Scientist: What surface does this minibinder cover on its target, thymidylate kinase? Here are the sequences we start from.
Target, thymidylate kinase: MAYVISLQGPMASGKTTLAKRLERCGFSVIYENPYPIVEKRKRLKLDMNSKEGFIANQKMFIEAKIKDFQNAKGSVVIFDRGPEDIEFYTLFYPMVIGKEWDIEIELKDELYKLRECRSDAIFYLDVSESNLYDRKNNDRTRNRSTFEEQFKLVETEKDWYKQFPVTYVDTNRLAVDALESYFAKWLKGRGV
Binder, starting design: SRTPESILEALLILIPLTESEEYRNSPEYRRKVDRARELAMIWAATGSEEAEREKLRLFAQAMQ

The predicted pose of the binder on its target:
């Protein structure tokens, strides 16, 4: 059985950059690849504002994640977003946008299978509030309700992950200088 | 001991080691770092104390 590590965190957290560096180190990494699903939902003309469209979309993402998890091989495998992220979005996005859809009922079987796909460790790359604010100020072309929904989802995501034994990663520690300093301190702490 | 935090530490140590010029240019250095990575993966998957100790020894050598 592979030891499964999932990298989590909001958009622009440096999560995929870390995943790529780990892959270059020689670790097995499984990336999110939403493009085939996005293209399929366009061909099917799914109404993403409807319950049926959202459910069909989430079925595709859940099935893809389960397949990726079941096909993970080796001693250690790293996911760029894990199964817990798909579950979070499926359960909470409707509530954030004010929809009271019966997701647990409609996706009962899919959620049951997804819940069997648990990461052994979750590393959450934490992004400061100032970084979120800077992105808002730089994206003046988006309407404010969309940004507020994204911000609310990030806060709800943090609450979701409190139920798991998550290791939080300060994104400033991923710089090369910070890694070398961290390593030196780490060796001193172990007497090596 | 084997915790999510200690596994993260091992991953973070391996990044600068594998991105170094020594890794690109020295087969001996490269073999040492690659062995440390193998031991880190064994230790992460199994909790082997022997793998942990040898991994740490190789990390220390690679950072000299």
């Amino acid at each position: 059985m592979a030891y499964v590590i999932s990298l989590q965190g909001p958009m622009a957290s440096g999560k995929t950059t870390l995943a790529k560096r780990l892959e270059r180190c020689g670790f097995s990494v499984i990336y999110e690849n939403p493009y085939p699903i996005v293209e399929k939902r366009k061909r099917l003309k799914l109404d993403m504002n409807s319950k049926e469209g959202f459910i069909a979309n989430q079925k595709m993402f859940i099935e893809a994640k389960i397949k990726d998890f079941q096909n993970a091989k080796g001693s250690v495998v790293i996911f760029d977003r894990g199964p817990e992220d798909i579950e979070f979005y499926t359960l909470f996005y409707p509530m954030v946008i004010g929809k009271e859809w019966d997701i647990e009922i409609e996706l009962k079987d899919e959620l049951y299978k997804l819940r069997e796909c648990r990461s052994d460790a979750i590393f959450y790359l934490d992004v400061s509030e100032s970084n979120l604010y800077d992105r808002k100020n730089n994206d003046r072309t988006r309407n404010r309700s969309t940004f507020e929904e994204q911000f609310k989802l990030v806060e709800t995501e943090k609450d979701w992950y409190k139920q798991f034994p998550v290791t939080y990663v300060d994104t400033n520690r991923l710089a090369v200088d910070a890694l070398e300093s961290y390593f030196a301190k780490w060796l001193k702490g172990r007497g090596v | 001991s084997r915790t999510p935090e200690s596994i993260l530490e091992a991953l973070l140590i391996l990044i600068p080691l594998t991105e170094s010029e020594e890794y690109r240019n020295s087969p001996e250095y490269r073999r040492k770092v690659d062995r440390a990575r193998e031991l880190a993966m064994i230790w992460a998957a199994t909790g082997s104390e022997e793998a942990e100790r040898e991994k740490l020894r190789l990390f220390a050598q690679a950072m000299q």

Colleague: A largely nonpolar surface with charged edges. Target Leu179, Phe183, Trp186 and Leu187 form a greasy helical stretch, Leu22 and Phe27 form another, and Tyr3, Ala121, Phe123 and Thr167 add strand surface. Target Arg21 and Arg190 supply positive charge. The binder lays its helix 1 across most of this, with helices 3 and 4 at the sides. Everything we discuss, contacts and rankings alike, is computed by a model; none of it has been measured. The starting design is the first incumbent.

Scientist: The first round makes two replacements in the binder: Arg2 to Tyr and Glu19 to Asp. Arg2, in the opening loop, rests on target Tyr3, and Glu19, in helix 1, forms a salt bridge with target Arg21. What happens?

Colleague: The variant is expected to be a much weaker binder, so the incumbent stays. The model finds no reliable arrangement, which leaves no new contacts to read. Asp keeps the charge but is shorter, so it may reach Arg21 less well. The pair can't be separated.

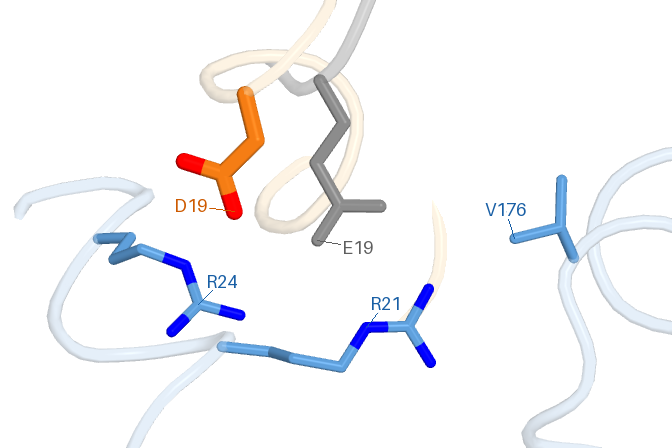
Close-up of Glu19 to Asp, old side chain gray, new one orange and target Arg21, Arg24 and Val176 blue, with the variant laid onto the earlier design's pose. Throughout, dashed lines are the polar contacts of just the one model drawn; the text follows the consensus of the predictions, so the two can differ.

Scientist: Now Leu11 to Lys in helix 1 and Phe59 to Pro in helix 4. Leu11 sits against target Leu22 and Phe27; Phe59 sits against Trp186.

Colleague: Computed binding goes down sharply, and the incumbent is kept. Again no trustworthy pose emerges. Lys brings a charge to a nonpolar patch, and Pro tends to disrupt a helix; either could be responsible.

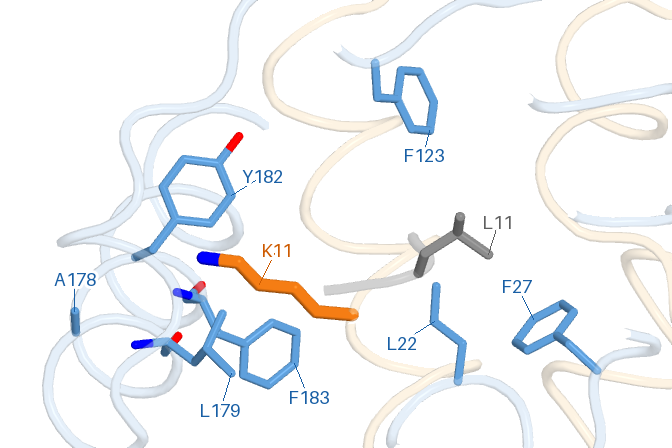
Close-up of Leu11 to Lys near target Leu22, Phe27, Phe123, Ala178, Leu179, Tyr182 and Phe183, with the variant laid onto the earlier design's pose.

Scientist: Three replacements in helix 1 come next: Leu8 to Ile, Leu12 to Lys and Pro16 to Met. Leu8 touches target Phe123 and Val169, while Leu12 and Pro16 both touch Leu179. Does the trio help?

Colleague: No, it is expected to be a much weaker binder, and the incumbent stands. The model can't place this variant with confidence either. A charged Lys facing Leu179 is a plausible cause, but the other two changes came with it.

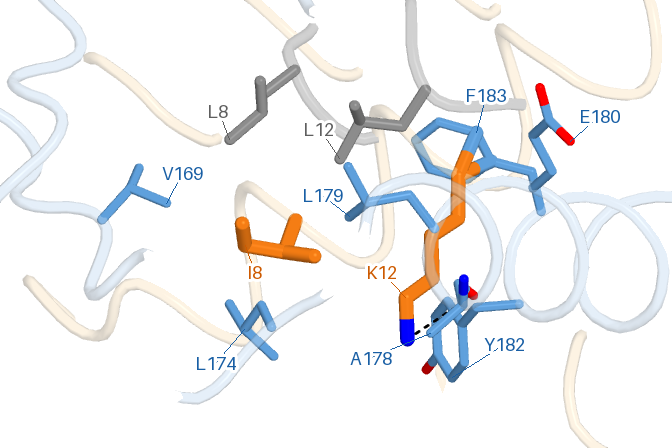
Close-up of Leu8 to Ile and Leu12 to Lys near target Val169, Leu174, Ala178, Leu179, Glu180, Tyr182 and Phe183.

Scientist: This round combines Pro16 to Glu in helix 1, Lys32 to Ile in helix 3 and Ala60 to Lys in helix 4. Pro16 touches target Leu179, Ala60 touches Val192, and Lys32 has no steady partner.

Colleague: Computed binding goes up, and all three are carried forward. Glu16 still meets Leu179, Lys60 still meets Val192, and Ile32 still touches nothing steadily. Elsewhere, Glu9 loses a hydrogen bond to Tyr182, and Ile15 loses Cys25 and Leu179. The contacts therefore don't explain the gain. Removing a proline from a helix may help, but that is a guess.

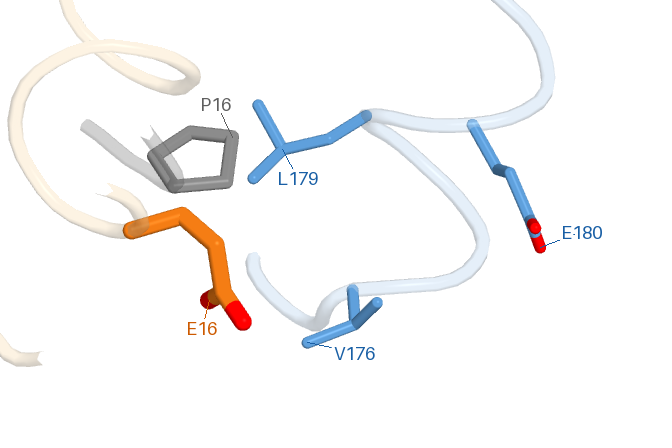
Close-up of Pro16 to Glu near target Val176, Leu179 and Glu180.

Scientist: On that new incumbent, Arg2 to Val and Glu5 to Gly. Arg2 now only grazes target Tyr3, and Glu5, early in helix 1, lies against Thr167.

Colleague: That variant is expected to be a much weaker binder, so neither replacement is kept. Val2 has no steady contact and Gly5 just brushes Thr167, although Pro4 gains Ala121. Gly has no side chain and tends to loosen a helix, which may be part of the cost.

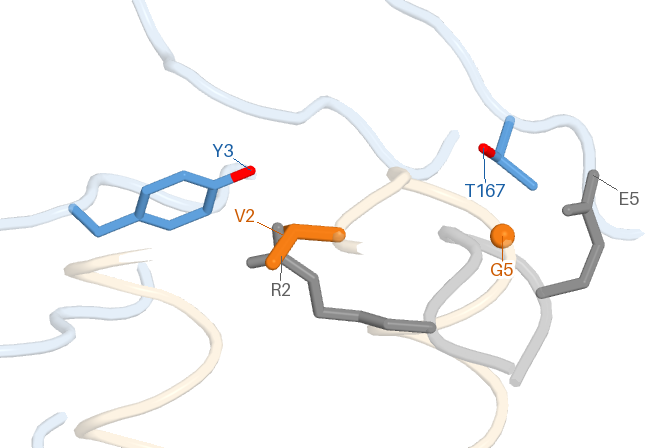
Close-up of Arg2 to Val and Glu5 to Gly near target Tyr3 and Thr167.

Scientist: A single replacement now, Glu52 to Ala in helix 4. Glu52 makes only a light contact with target Arg190. Does it matter?

Colleague: It seems to. Computed binding falls a long way, the model offers no dependable pose, and the incumbent remains. Ala removes a negative charge near a positive Arg, which probably hurts.

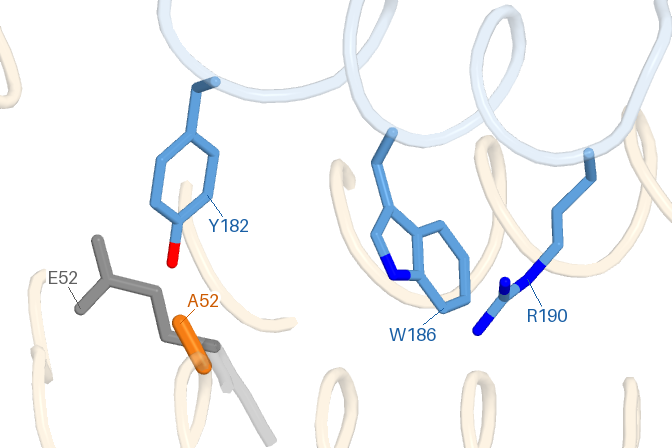
Close-up of Glu52 to Ala near target Tyr182, Trp186 and Arg190.

Scientist: Also in helix 4, Lys55 to Met. Lys55 has no steady contact with the target.

Colleague: The variant is expected to be a stronger binder, and Met55 joins the incumbent. Yet Met55 shows no steady target contact either, so the contacts don't say why.

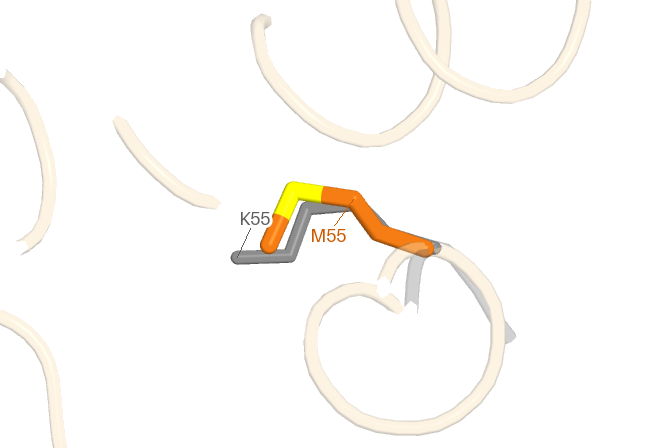
Close-up of Lys55 to Met, with no target residue close enough to be drawn.

Scientist: Then Glu9 to Phe and Leu12 to Val in helix 1, with Lys60 to Leu in helix 4. In the incumbent, Glu9 touches target Tyr182, Leu12 touches Ala178, and Lys60 grazes Phe183.

Colleague: Computed binding drops steeply, so the incumbent holds. That is despite new contacts: Phe9 meets Asp177, Ala178, Ser181 and Tyr182; Val12 meets Leu174, Ala175 and Ala178; Leu60 meets Phe183 and Trp186. Pro4, Ser6 and Leu8 gain contacts too. But Glu5 loses Thr167, and Glu52 loses its salt bridge with Arg190. That lost charge pairing may outweigh the added nonpolar contact.

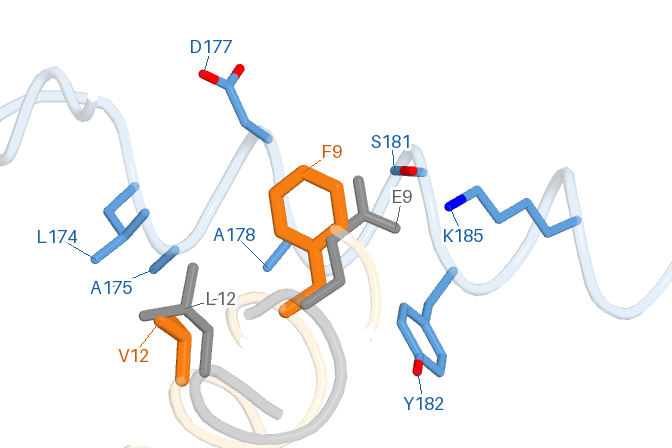
Close-up of Glu9 to Phe and Leu12 to Val near target Leu174, Ala175, Asp177, Ala178, Ser181, Tyr182 and Lys185.

Scientist: Arg37 to Tyr in helix 3 is tried alone. The Arg37 side chain hydrogen-bonds to the backbone of target Cys25 and lies against Gly26 and Phe27.

Colleague: It is expected to be a weaker binder, and Arg37 stays. Tyr37 keeps Gly26 and Phe27 but hydrogen-bonds to the backbone of Gly26 instead. Pro4 and Ile15 even gain contacts, with Ala121 and Cys25. The changed hydrogen bond may matter, though the contacts show no clear deficit.

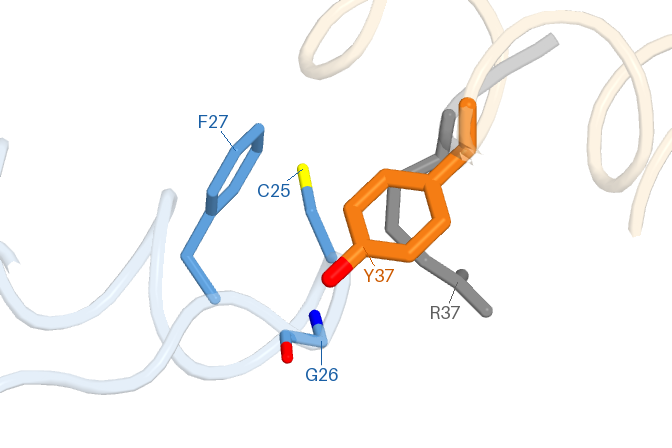
Close-up of Arg37 to Tyr near target Cys25, Gly26 and Phe27.

Scientist: What about Leu14 to Pro, Glu19 to Val and Arg37 to Asp together? Leu14 touches target Phe27, Glu19 pairs with Arg21, and Arg37 has the contacts you just described.

Colleague: Computed binding goes down by a large margin, with no reliable pose, and the incumbent is unchanged. Pro within helix 1 and the loss of Glu19's charge are both plausible culprits, but the set can't be untangled.

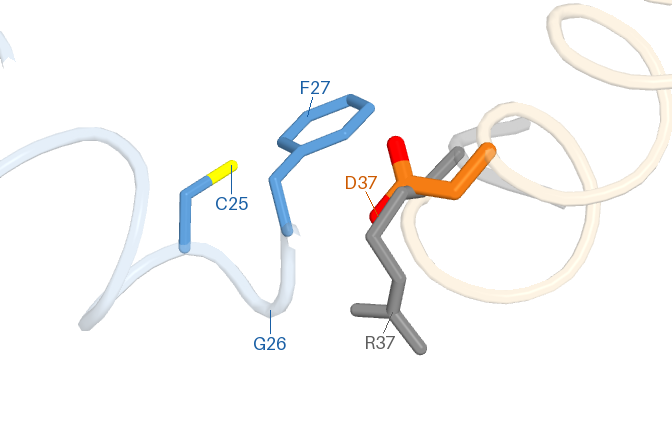
Close-up of Arg37 to Asp near target Cys25, Gly26 and Phe27, with the variant laid onto the earlier design's pose.

Scientist: Glu16 to Ile, alone in helix 1. Glu16 now barely reaches target Val176 and Leu179.

Colleague: Computed binding is about level, so the incumbent is retained. Ile16 rests on Leu179 and Glu180, and Glu9 gains a salt bridge with Arg190. With so little contact to lose, this position may simply tolerate either side chain.

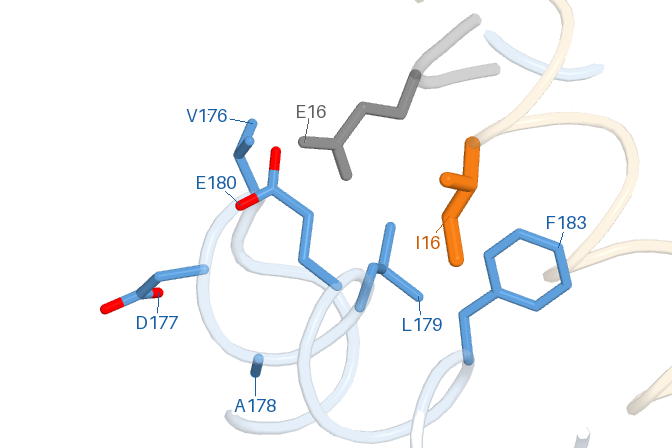
Close-up of Glu16 to Ile near target Val176, Asp177, Ala178, Leu179, Glu180 and Phe183.

Scientist: Next, Ala10 to Leu and Leu17 to Ile in helix 1, plus Lys60 to Ile in helix 4. Ala10 and Leu17 lack steady contacts, and Lys60 grazes target Phe183.

Colleague: The trio is expected to be a weaker binder and is dropped. Leu10 now touches Trp186, Ile17 touches Leu179 and Ile60 touches Val192, while Glu9 loses Tyr182. The contacts don't account for the decline.

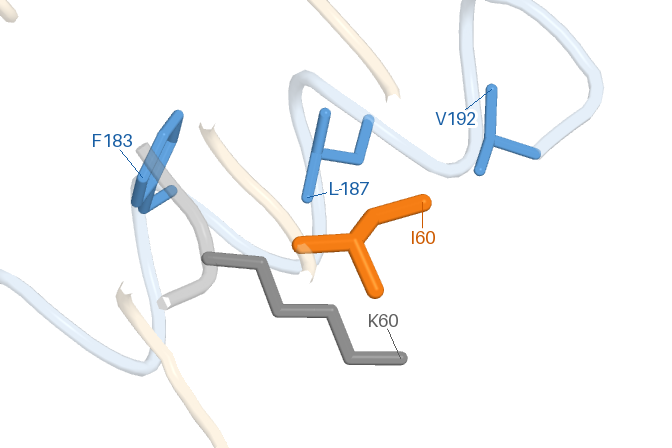
Close-up of Lys60 to Ile near target Phe183, Leu187 and Val192.

Scientist: Glu52 to Ala returns, this time with Met55 in the background. Glu52 now has a clear salt bridge with target Arg190.

Colleague: Computed binding goes down again, less severely than before, and Glu52 is kept. Ala52 has no steady contact, though Pro4 gains Ala121. Losing the salt bridge is the likely reason.

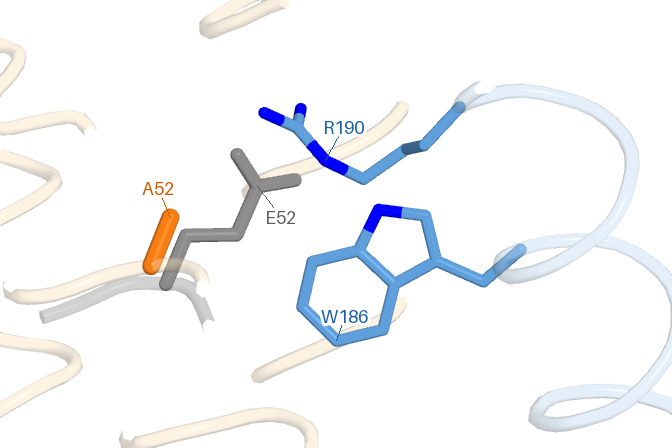
Close-up of Glu52 to Ala near target Trp186 and Arg190.

Scientist: Ala45 to Trp in helix 3 and Met63 to Leu in helix 4. Ala45 touches target Ser75; Met63 touches Leu179 and Phe183.

Colleague: This variant is expected to be a much weaker binder, and the incumbent survives. The binder moves to a different pose: Trp45 makes a backbone hydrogen bond to Asn57 and lies against Phe61, Arg81, Asp85, Ile86 and Tyr89, while Leu63 has no steady contact. Trp is far larger than Ala and may not fit the original arrangement.

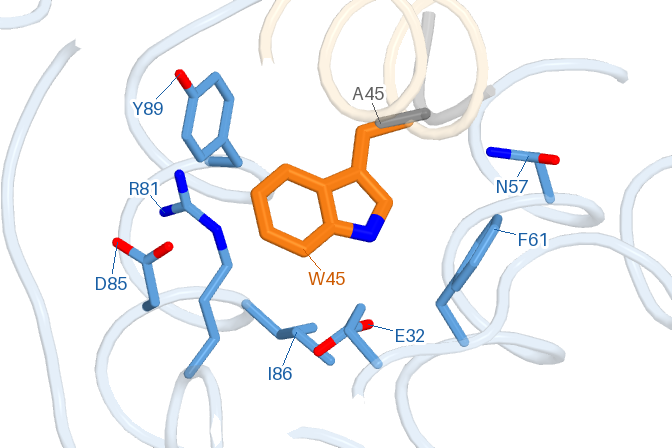
Close-up of Ala45 to Trp near target Glu32, Asn57, Phe61, Arg81, Asp85, Ile86 and Tyr89, with the old binder laid onto the new pose.

Scientist: Glu9 to Leu in helix 1 and Met41 to Gln in helix 3. Glu9 touches target Tyr182, and Met41 touches Phe27 and Val76.

Colleague: Computed binding goes up, and both replacements enter the incumbent. Leu9 meets Leu179, Tyr182 and Trp186, while Gln41 keeps Met41's partners. Ser6, Ala10 and Trp43 also gain Trp186. A nonpolar Leu suits those neighbors, though the two changes were not tested apart.

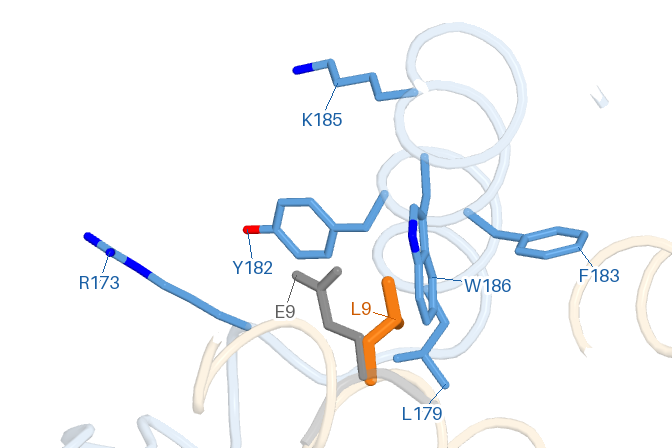
Close-up of Glu9 to Leu near target Arg173, Leu179, Tyr182, Phe183, Lys185 and Trp186.

Scientist: Ala10 to Ile, alone. Ala10 now sits against target Trp186.

Colleague: The variant is expected to be a much weaker binder, so Ala10 stays. No credible pose comes back. Ile is bulkier, and there may be little room beside Trp186.

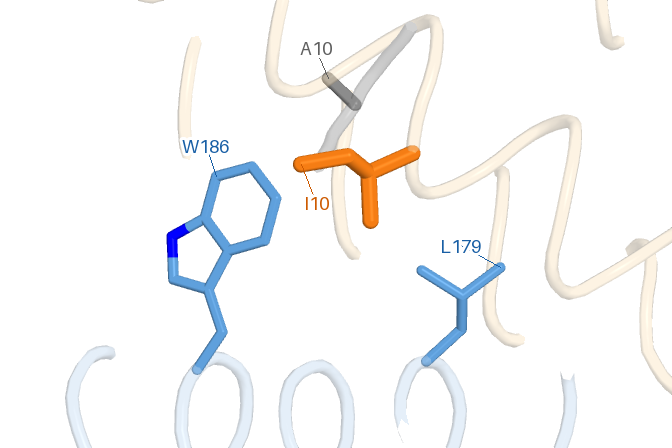
Close-up of Ala10 to Ile near target Leu179 and Trp186, with the variant laid onto the earlier design's pose.

Scientist: Thr18 to Ser in helix 1 and Ala44 to Val in helix 3. Thr18 touches target Cys25, and Ala44 grazes Tyr3 and Val76.

Colleague: Computed binding hardly moves, and the incumbent is kept. Ser18 still touches Cys25, Val44 rests more fully on Tyr3 and Val76, and Ile7 gains Phe123. These are small changes in size, which may be why they matter little.

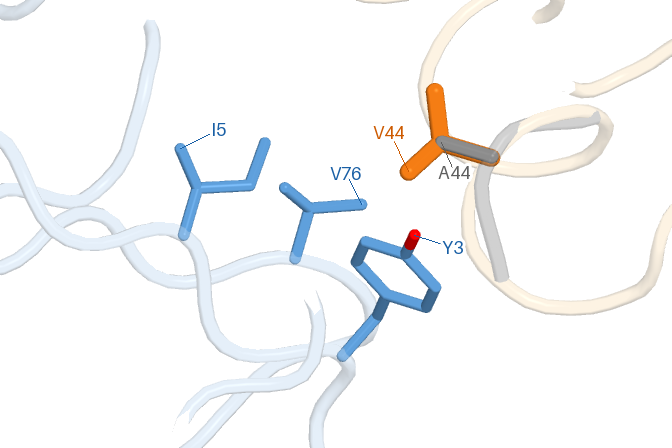
Close-up of Ala44 to Val near target Tyr3, Ile5 and Val76.

Scientist: Three in helix 1: Leu11 to Tyr, Leu14 to Ile and Glu16 to Asp. Leu11 touches target Leu22 and Phe27, Leu14 touches Phe27, and Glu16 now has a salt bridge with Arg21.

Colleague: Computed binding falls heavily, and the incumbent stands. Tyr11 keeps its partners and adds Ile5 and Ile78, and Ile14 keeps Phe27. Asp16 has no steady contact, and Leu56 loses Phe183. The lost salt bridge may contribute, but Ile was tolerated at 16 when Glu16 had no such bridge, so the cause stays open.

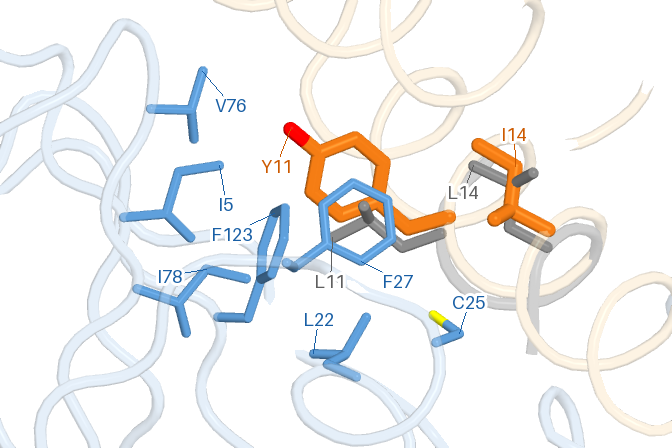
Close-up of Leu11 to Tyr and Leu14 to Ile near target Ile5, Leu22, Cys25, Phe27, Val76, Ile78 and Phe123.

Scientist: So which design ends up on top?

Colleague: The incumbent with Leu9, Glu16, Ile32, Gln41, Met55 and Lys60. It is expected to be a much stronger binder than the starting design.
Best design: SRTPESILLALLILIELTESEEYRNSPEYRRIVDRARELAQIWAATGSEEAEREMLRLFKQAMQ

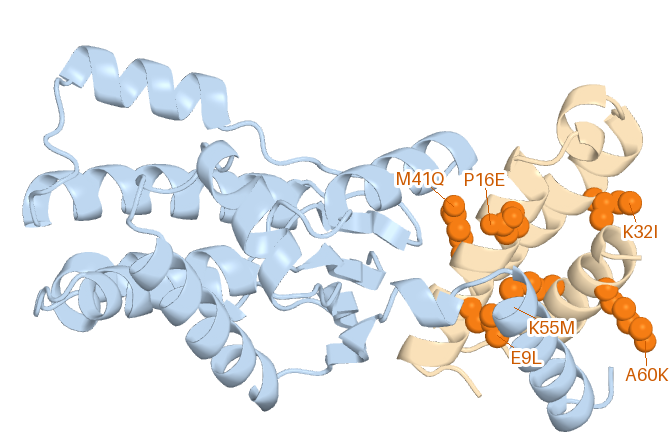
The whole final complex, target pale blue and binder pale orange, with side chains that differ from the start as orange spheres.

Scientist: What does this target want from a binder?

Colleague: The predictions favor a nonpolar helix 1. Leu8, Leu9, Leu11, Leu12, Ile13 and Leu14 cover target Phe123, Leu22, Phe27, Leu179, Phe183 and Trp186, and Leu56 and Phe59 add to this from helix 4. Position 10 calls for a small residue: Ile fails there alone, and Leu was in a losing set. Keep Glu52 for Arg190, the best-supported charge, since Ala lost twice on its own. Keep Arg37 near Cys25, as Tyr was weaker alone. Glu19 beside Arg21 also looks worth keeping, though its changes always had company. Position 16 is more forgiving, with Glu and Ile level. Met55 helped alone, for no visible reason.

Avoid Lys within the leucine face, Pro inside the helices, Gly at 5 and Trp at 45. Those warnings come from combined replacements, so they are weaker. And extra contacts alone are a poor guide: several variants gained them and still ranked lower.